# Editing a nanobody against an Enterobacterales antitoxin

The target was an antitoxin from Enterobacterales, or possibly one domain of it.

Target sequence: MTIMKTKYIVIIQRAWRNDSGIGIIYSSDQIGFDKRDKAIAHGFKLGEGDDFNIGVLVNDRLVSIDWMNKPVDTEPHVLREAEEQLCLI

Starting nanobody (numbered sequentially, not by an antibody scheme): QVQLVESGGGLVQAGGSLRLSCTASGRTYGIEAMAWFRQAPGKEREFLATVIWDSGSTYYMDSVKGRFTISRDKGKNTVYLQMDSLKPEDTAVYYCTAYVGDYRSRNYWGQGTQVTVSS

Predicted structure:
Amino acid sequence: MTIMKTKYIVIIQRAWRNDSGIGIIYSSDQIGFDKRDKAIAHGFKLGEGDDFNIGVLVNDRLVSIDWMNKPVDTEPHVLREAEEQLCLI
Amino acid sequence: QVQLVESGGGLVQAGGSLRLSCTASGRTYGIEAMAWFRQAPGKEREFLATVIWDSGSTYYMDSVKGRFTISRDKGKNTVYLQMDSLKPEDTAVYYCTAYVGDYRSRNYWGQGTQVTVSS
């Protein structure tokens, strides 16, 4: 029987722009929490109320980027990009 | 586009209680969360508590858990902070903030209300 292990991390997104294009930089202190509310509180502390998202990890794979408790990005290409930048894969 | 007004601050003796309020006005239908912070002189701004607007879920920093209670009234677009068992260390300017809009959220901040706890 496979156990689904869910963790929550704080993700900071920053837009970038240069002559080659535009995109998003993803960063995280990678502190994992077993409860969403703890990750949300950490995001408020870390960003002092500024922009942050919650990365939802299931079995160490990013399955959504949430605003608080609402999924806002579940597109596989976006999640893979974030995973690569965050060195989760 | 959103204005936040805190009220309820003041001078209180140690062991006393105060209730802070923060009312949002303007384009408020997109409020996703509201939170309380404080900043004491010479210190960094400190997160205290948050409430998720739709679910009512709350989270508190350990320093205030059990003494402070966050609550909200969705109909009035108001968040409250009930502060009990106040200590001189709670002396600070208290700020509310609101996450409003789409999932890329904009944080709006109030002007702050002073709480002074005398020994």
């Amino acid at each position: 029987m496979t156990i689904m292990k869910t963790k929550y991390i704080v993700i900071i997104q920053r837009a970038w722009r240069n002559d080659s294009g535009i995109g998003i930089i993803y960063s995280s202190d990678q502190i994992g929490f077993d409860k969403r509310d703890k990750a949300i509180a950490h995001g408020f502390k870390l960003g002092e109320g500024d922009d942050f998202n919650i990365g939802v990890l299931v079995n160490d794979r990013l399955v959504s980027i949430d605003w608080m408790n609402k999924p806002v990005d579940t597109e596989p290409h976006v999640l893979r990009e974030a995973e690569e930048q965050l060195c989760l894969i | 586009q959103v204005q936040l007004v805190e009220s309820g601050g003041g001078l209180v003796q140690a062991g006393g209680s105060l209730r802070l309020s923060c009312t949002a006005s303007g384009r408020t239908y997109g409020i996703e969360a509201m939170a309380w912070f404080r900043q004491a002189p010479g210190k960094e701004r400190e997160f205290l508590a948050t409430v998720i607007w739709d679910s009512g879920s709350t989270y508190y920093m350990d320093s205030v858990k059990g003494r402070f209670t966050i609550s909200r009234d969705k109909g009035k677009n108001t968040v409250y902070l009930q502060m009990d068992s106040l200590k001189p260390e709670d002396t600070a300017v208290y700020y509310c903030t609101a996450y409003v809009g789409d999932y890329r959220s904009r944080n709006y901040w109030g002007q702050g209300t002073q709480v002074t706890v005398s020994s």

All structures, and the effects of every sequence change, were computed predictions rather than measurements.

## 1. I52P + Y99I

In the starting design, the first reference, Ile52 (CDR2) rested on target Met68. Tyr99 (CDR3) lay against target Phe44, Gly49 and Trp67 and hydrogen-bonded to the Gly49 backbone. Following these edits, predicted binding was reduced. No reliable pose emerged, so losing the tyrosine's contacts and straining CDR2 with proline both remained possible causes.

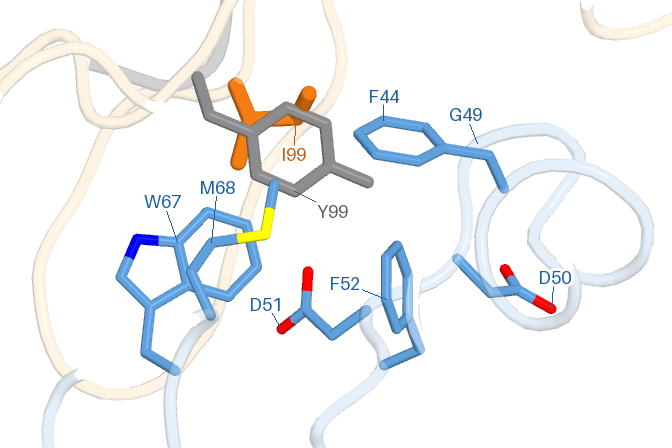
Y99I is shown near target Phe44, Gly49 and Trp67, with the old side chain gray, the new one orange and target residues blue. Here and below, any dashes link polar atoms that lie close in one sampled model; the text goes by what most predictions agree on, which may be fewer bonds.

## 2. A33W + D54E

The binder's Ala33 (CDR1) had no consistent partner, while Asp54 (CDR2) formed a salt bridge with target Lys70. The pair was likely a setback, and its placement was uncertain. Glutamate kept the negative charge, so tryptophan's bulk seemed the likelier problem.

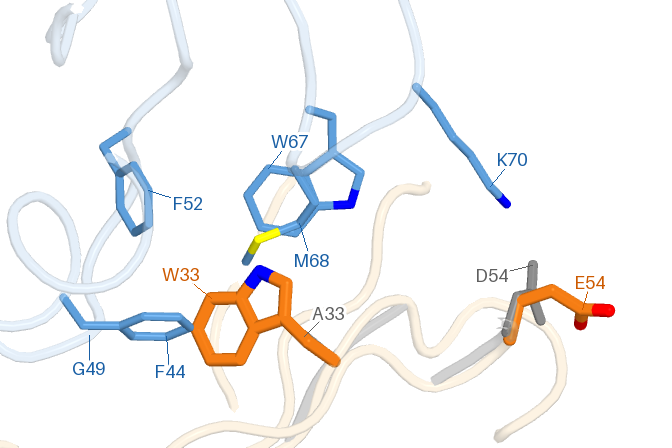
A33W + D54E is laid onto the reference pose near target Phe44, Trp67, Met68 and Lys70.

## 3. D54E + Y103R

Asp54 paired with target Lys70, and Tyr103 (CDR3) leaned on target Trp67 and Val72. When these edits were modeled, the complex was about as stable as before, and the reference stayed. Neither original side chain appeared indispensable, though the pose was too uncertain to show why.

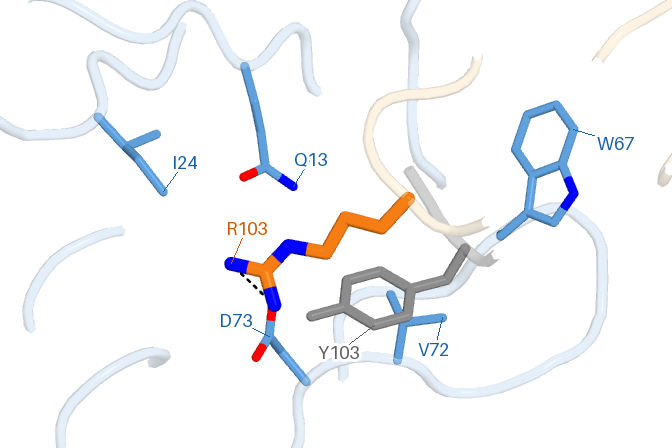
Y103R is shown with target Trp67, Val72 and Asp73.

## 4. T50V + Y59R

In CDR2, Thr50 touched target Phe44 and Tyr59 touched target Asp37. Predicted binding under these edits was impaired. Valine beside an aromatic ring and arginine beside an acid were both chemically plausible, but no dependable pose showed either pairing, leaving the loss unexplained.

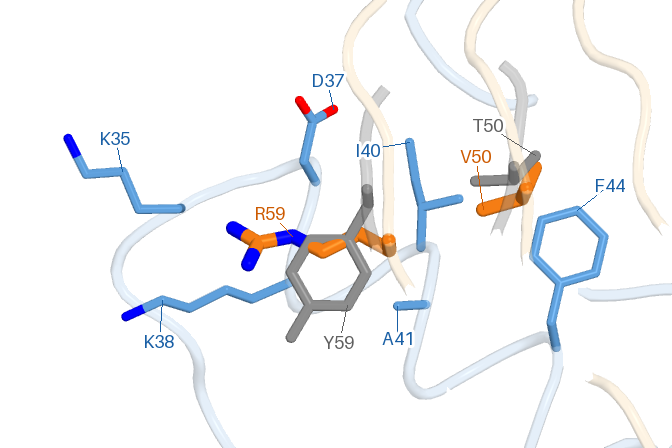
T50V + Y59R is shown with target Asp37, Lys38, Ala41 and Phe44.

## 5. Y99P + G101V

Tyr99 contacted target Phe44, Trp67 and Gly49, including the backbone hydrogen bond, while Gly101 (CDR3) had no lasting contact. Following these edits, the target was predicted to be bound far better than by the reference, and this variant replaced it.

The pose shifted. Pro99 sat against target Phe44, Trp67 and Met68, and Val101 against Trp67, Met68 and Lys70. The binder's Glu32 gained contact with target Met68 and a hydrogen bond to Asn69, and its Ala33 reached target Phe44. Binder Phe47 left target Ala41, and binder Ile52 left target Met68.

Proline restricts the backbone and valine is much less flexible than glycine, so the pair may have steadied CDR3 while fitting compact nonpolar groups onto a hydrophobic patch. Neither edit could be credited alone.

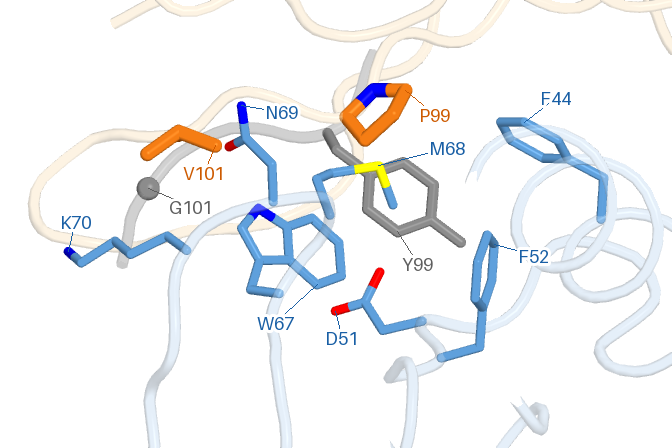
Y99P + G101V is shown with target Phe44, Trp67, Met68 and Lys70.

## 6. P99L + S105G

Pro99 nestled against target Phe44, Trp67 and Met68, and Ser105 (CDR3) touched target Trp67. The modeled variant bound far more weakly than the reference and had no trustworthy pose. Both edits allowed more backbone freedom, which may have loosened the loop despite leucine's hydrophobicity.

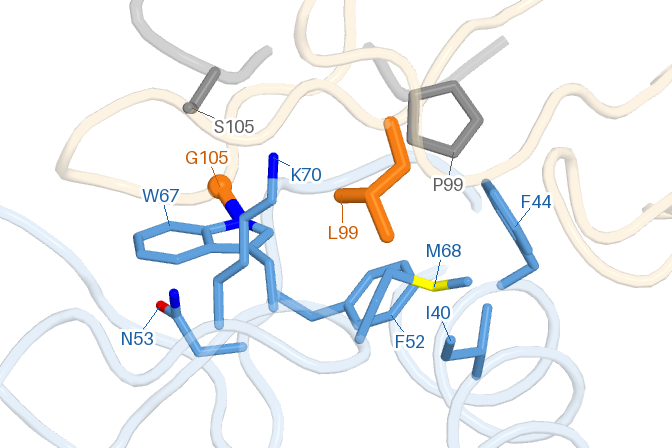
P99L + S105G is shown with target Phe44, Trp67, Met68 and Lys70.

## 7. S57G + V101I

Ser57 (CDR2) only grazed target Asp37, whereas Val101 contacted target Trp67, Met68 and Lys70. Following these edits, predicted binding was sharply reduced, with no clear docking position. Isoleucine's extra carbon may have crowded a snug site, though glycine could also have loosened CDR2.

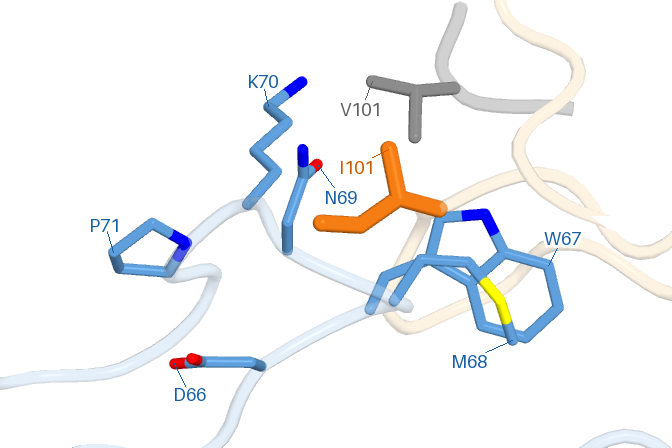
V101I is laid onto the reference pose beside target Trp67, Met68 and Lys70.

## 8. I52R + S55T

In the shifted pose, Ile52 lay on target Asp37 and Ile40, and Ser55 (CDR2) hydrogen-bonded to that same aspartate. This pair was likely a major setback. The complex could not be placed reliably, but a long charged arginine or threonine's added methyl may have disturbed the fit against the target helix.

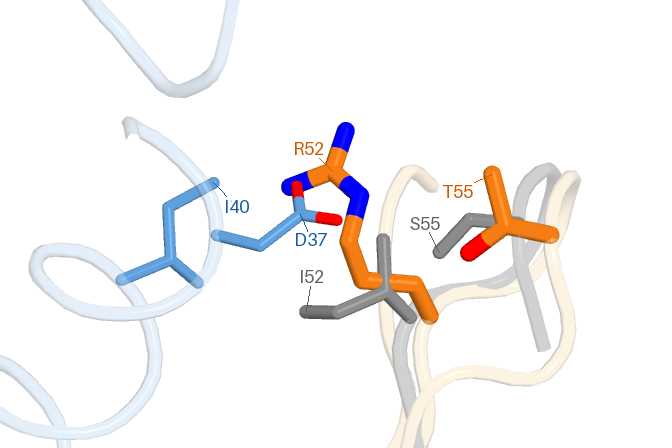
I52R + S55T is laid onto the reference pose beside target Asp37 and Ile40.

## 9. V101L + D102E

Val101 rested on target Trp67, Met68 and Lys70, while its CDR3 neighbor Asp102 had no regular partner. When these edits were modeled, the complex was strongly destabilized and its geometry became uncertain. As in step 7, a larger residue at 101 accompanied a loss, suggesting limited room, although D102E could have contributed.

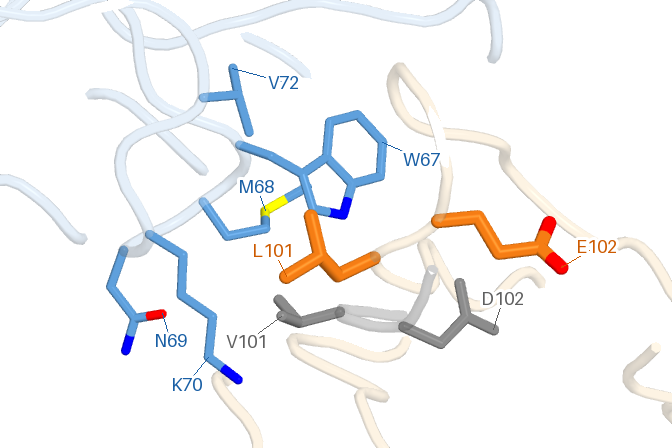
V101L + D102E is shown with target Trp67, Met68, Lys70 and Val72.

## 10. Y59S + P99R

Tyr59 spanned target Asp37, Lys38 and Ala41, and Pro99 met target Phe44, Trp67 and Met68. Predicted binding under these edits was severely impaired.

Ser59 merely brushed target Ala41. Arg99 kept proline's partners and added target Phe52, including a hydrogen bond to its backbone, but the binder's Asn107 lost a hydrogen bond to target Asp51. Arginine's new contacts probably could not offset the missing tyrosine ring, the freer loop or the cost of burying a charge.

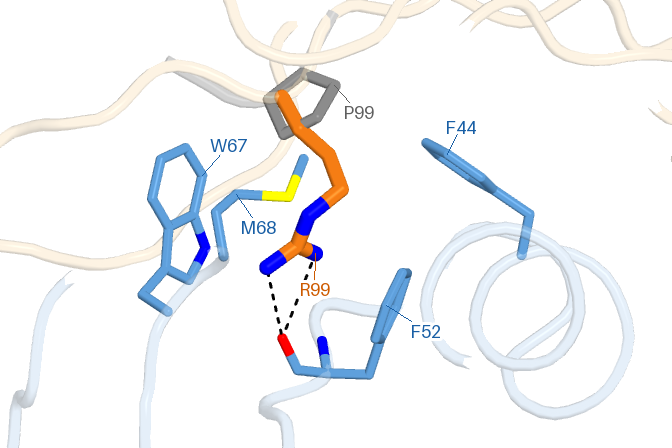
P99R is shown with target Phe44, Phe52, Trp67 and Met68.

## 11. T50W + S55N

Thr50 fitted against target Ala41 and Phe44, and Ser55 hydrogen-bonded to target Asp37. Following these edits, the target was predicted to be bound far worse than by the reference. With no credible pose, the cause was unclear: tryptophan may have been too big beside the helix, or asparagine may have misplaced the hydrogen bond.

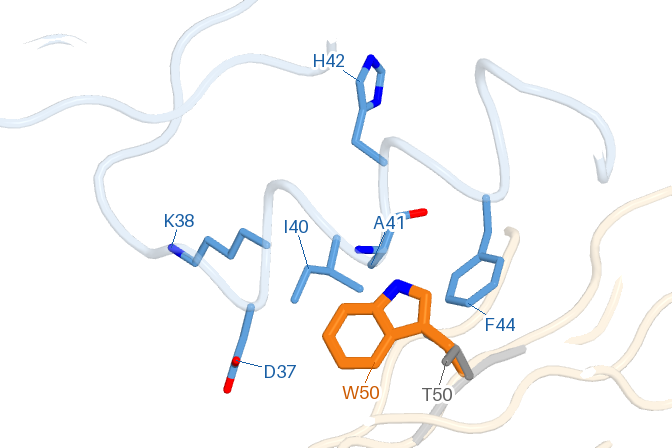
T50W is laid onto the reference pose near target Ile40, Ala41 and Phe44.

## 12. T50S + S105F

Thr50 touched target Ala41 and Phe44, while Ser105 touched only target Trp67. In the prediction, the variant bound more weakly than the reference.

Phe105 reached target Trp67, Lys70 and Val72, but Ser50 kept only Phe44. Binder Tyr59 also left target Asp37 and Lys38, and binder Glu32 lost its hydrogen bond to target Asn69. Either removing threonine's methyl or inserting a rigid ring may have unseated CDR2.

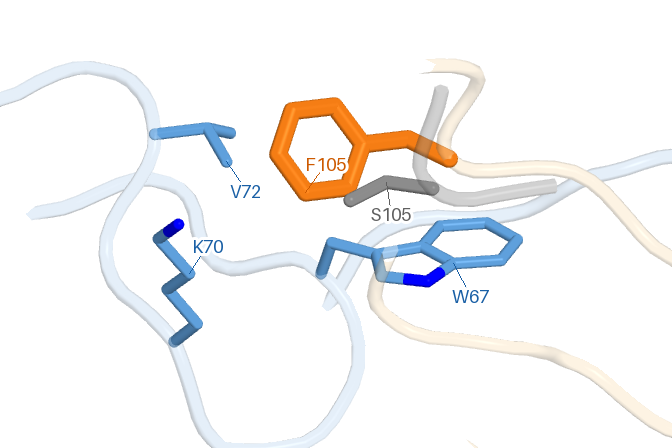
S105F is shown with target Trp67, Lys70 and Val72.

## 13. I52V + S55D

Ile52 contacted target Asp37 and Ile40, with Ser55 hydrogen-bonded to Asp37. Following these edits, predicted binding was greatly reduced and the pose was unresolved. The new aspartate may have repelled target Asp37, while valine offered less surface for packing.

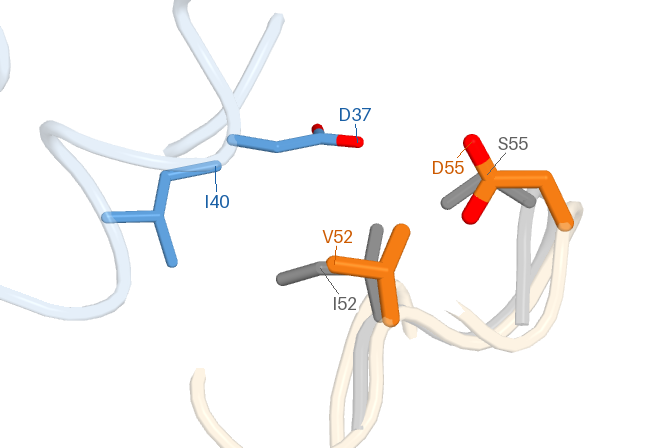
I52V + S55D is laid onto the reference pose beside target Asp37 and Ile40.

## 14. V101P

Val101 sat on target Trp67, Met68 and Lys70. This single edit was likely a serious setback, and no convincing pose remained. Proline is close to valine in size but lacks a backbone NH and forces a particular bend. Together with the isoleucine and leucine variants, this suggested that position 101 needed a specific shape as well as hydrophobicity.

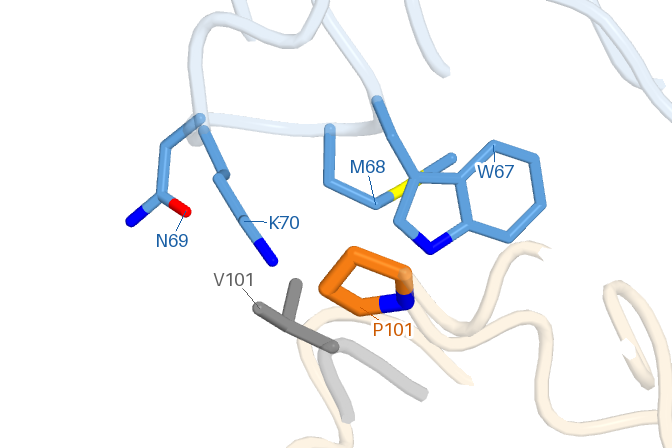
V101P is laid onto the reference pose beside target Trp67, Met68 and Lys70.

## 15. N107L

Asn107 (CDR3) lay against target Asp51 and hydrogen-bonded to it through both backbone and side chain. When N107L was modeled, the complex was stabilized, and the variant became the reference.

Leu107 kept the backbone hydrogen bond and now leaned on target Trp67. A side-chain hydrogen bond that competes with water often contributes little, so trading it for nonpolar cover on the tryptophan probably explained the gain.

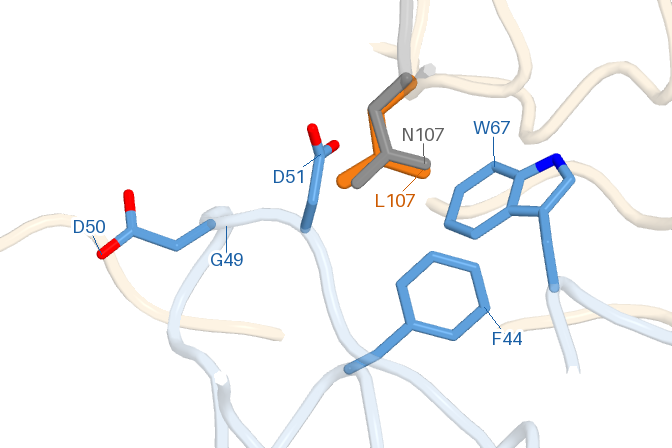
N107L is shown with target Phe44, Asp51 and Trp67.

## 16. S105V

Ser105 bordered target Trp67. Predicted binding under S105V was impaired.

Val105 reached nothing beyond that tryptophan. Although binder Leu107 gained target Phe44, Pro99 lost it, and Val101 lost target Met68. A branch so close to the backbone may have nudged CDR3 out of its close fit.

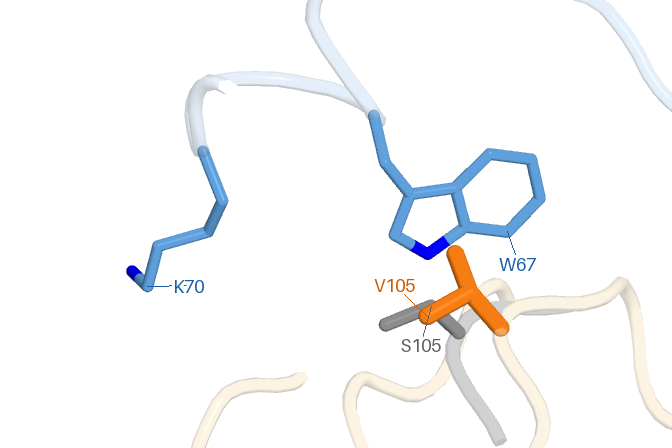
S105V is shown with target Trp67 and Lys70.

## 17. S55T + Y59R

Ser55 hydrogen-bonded to target Asp37, and Tyr59 covered target Asp37, Lys38 and Ala41. Following these edits, the target was predicted to be bound far worse than by the reference, and the pose was doubtful. Arginine gave up the flat ring and may have put positive charge near target Lys38. Both edits had appeared in earlier losing pairs, so neither could be singled out.

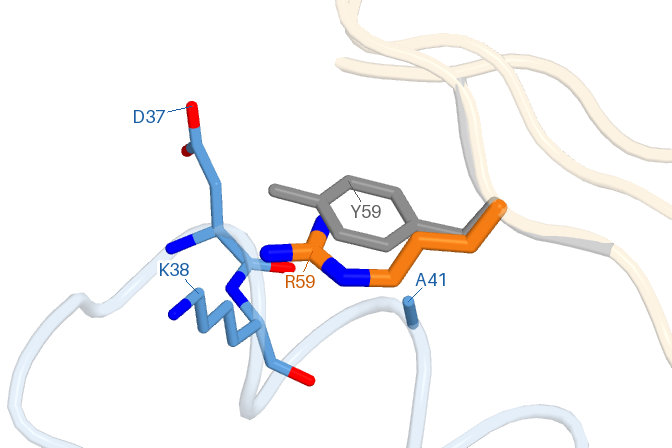
Y59R is laid onto the reference pose beside target Asp37, Lys38 and Ala41.

## 18. E32H + S105M

Glu32 (CDR1) rested on target Met68, and Ser105 on target Trp67. The modeled variant bound tighter than the reference and took its place.

His32 contacted target Met68 and Asn69, and Met105 stretched across target Trp67 to Val72, while binder Ala33 lost target Phe44. Unbranched, flexible methionine may have extended the packing without the disturbance seen in the valine and phenylalanine variants. Histidine also removed a negative charge beside a nonpolar side chain. Either edit, or both, could have supplied the gain.

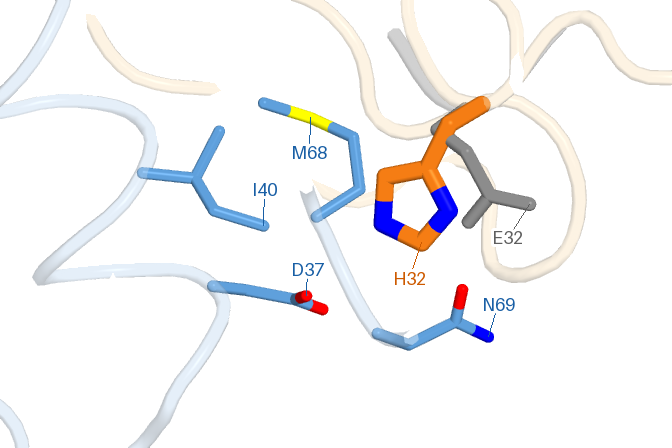
E32H is shown with target Met68 and Asn69.

## 19. H32W + T97L

His32 lay against target Met68 and Asn69, while Thr97, at the base of CDR3, only skimmed target Phe44. Following these edits, predicted binding was heavily reduced, so they were not kept. No firm pose was found, but both residues had grown and either might have overfilled its space.

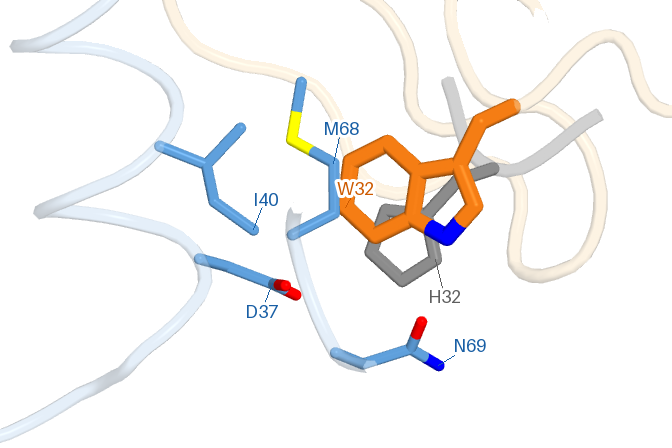
H32W is shown with target Asp37, Ile40, Met68 and Asn69.

## What the predictions favored for this target

The best design came from step 18 and carried E32H + Y99P + G101V + S105M + N107L. It was predicted to bind far better than the starting nanobody, and its interface was modeled with confidence.

Final sequence: QVQLVESGGGLVQAGGSLRLSCTASGRTYGIHAMAWFRQAPGKEREFLATVIWDSGSTYYMDSVKGRFTISRDKGKNTVYLQMDSLKPEDTAVYYCTAPVVDYRMRLYWGQGTQVTVSS

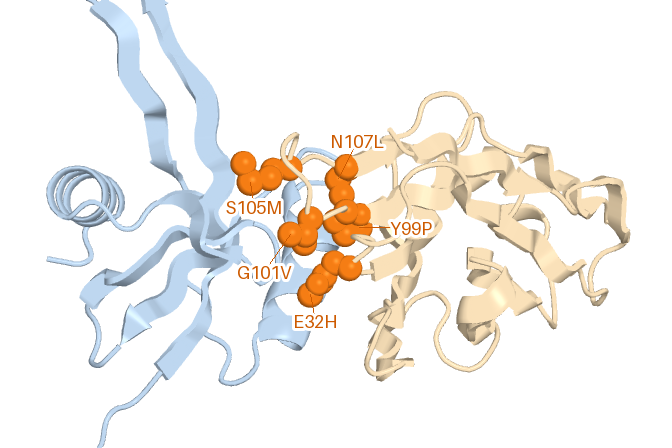
The final complex is shown with the target pale blue, the binder pale orange and side chains that differ from the start as orange spheres.

Above all, the predictions favored well-fitted nonpolar cover over target Phe44, Trp67 and Met68. CDR3 supplied it with a rigid proline at 99, a compact valine at 101, a flexible methionine at 105 reaching target Val72, and a leucine at 107. Backbone hydrogen bonds from binder Val100 to target Trp67 and from binder Leu107 to target Asp51 accompanied this packing. In CDR1, a medium-sized histidine at 32 sat beside target Met68 and Asn69.

Against the target helix from Asp37 to Lys45, the predictions favored keeping CDR2's small Thr50, aliphatic Ile52, small polar Ser55 and aromatic Tyr59. Every variant altering one of them fared worse, though always with a second edit present. The unedited framework also contributed: binder Phe37 and Phe47 lay on target Phe44, and binder Arg45 formed a salt bridge with target Asp50.

The predictions argued against proline at 101 and valine at 105, each tested alone. On the weaker evidence of paired edits, they also disfavored replacing Pro99, enlarging Val101, placing tryptophan at 32, 33 or 50, and adding charge to CDR2 beside the helix. Extra contacts tended to help only when the existing fit on both the hydrophobic patch and the helix largely survived.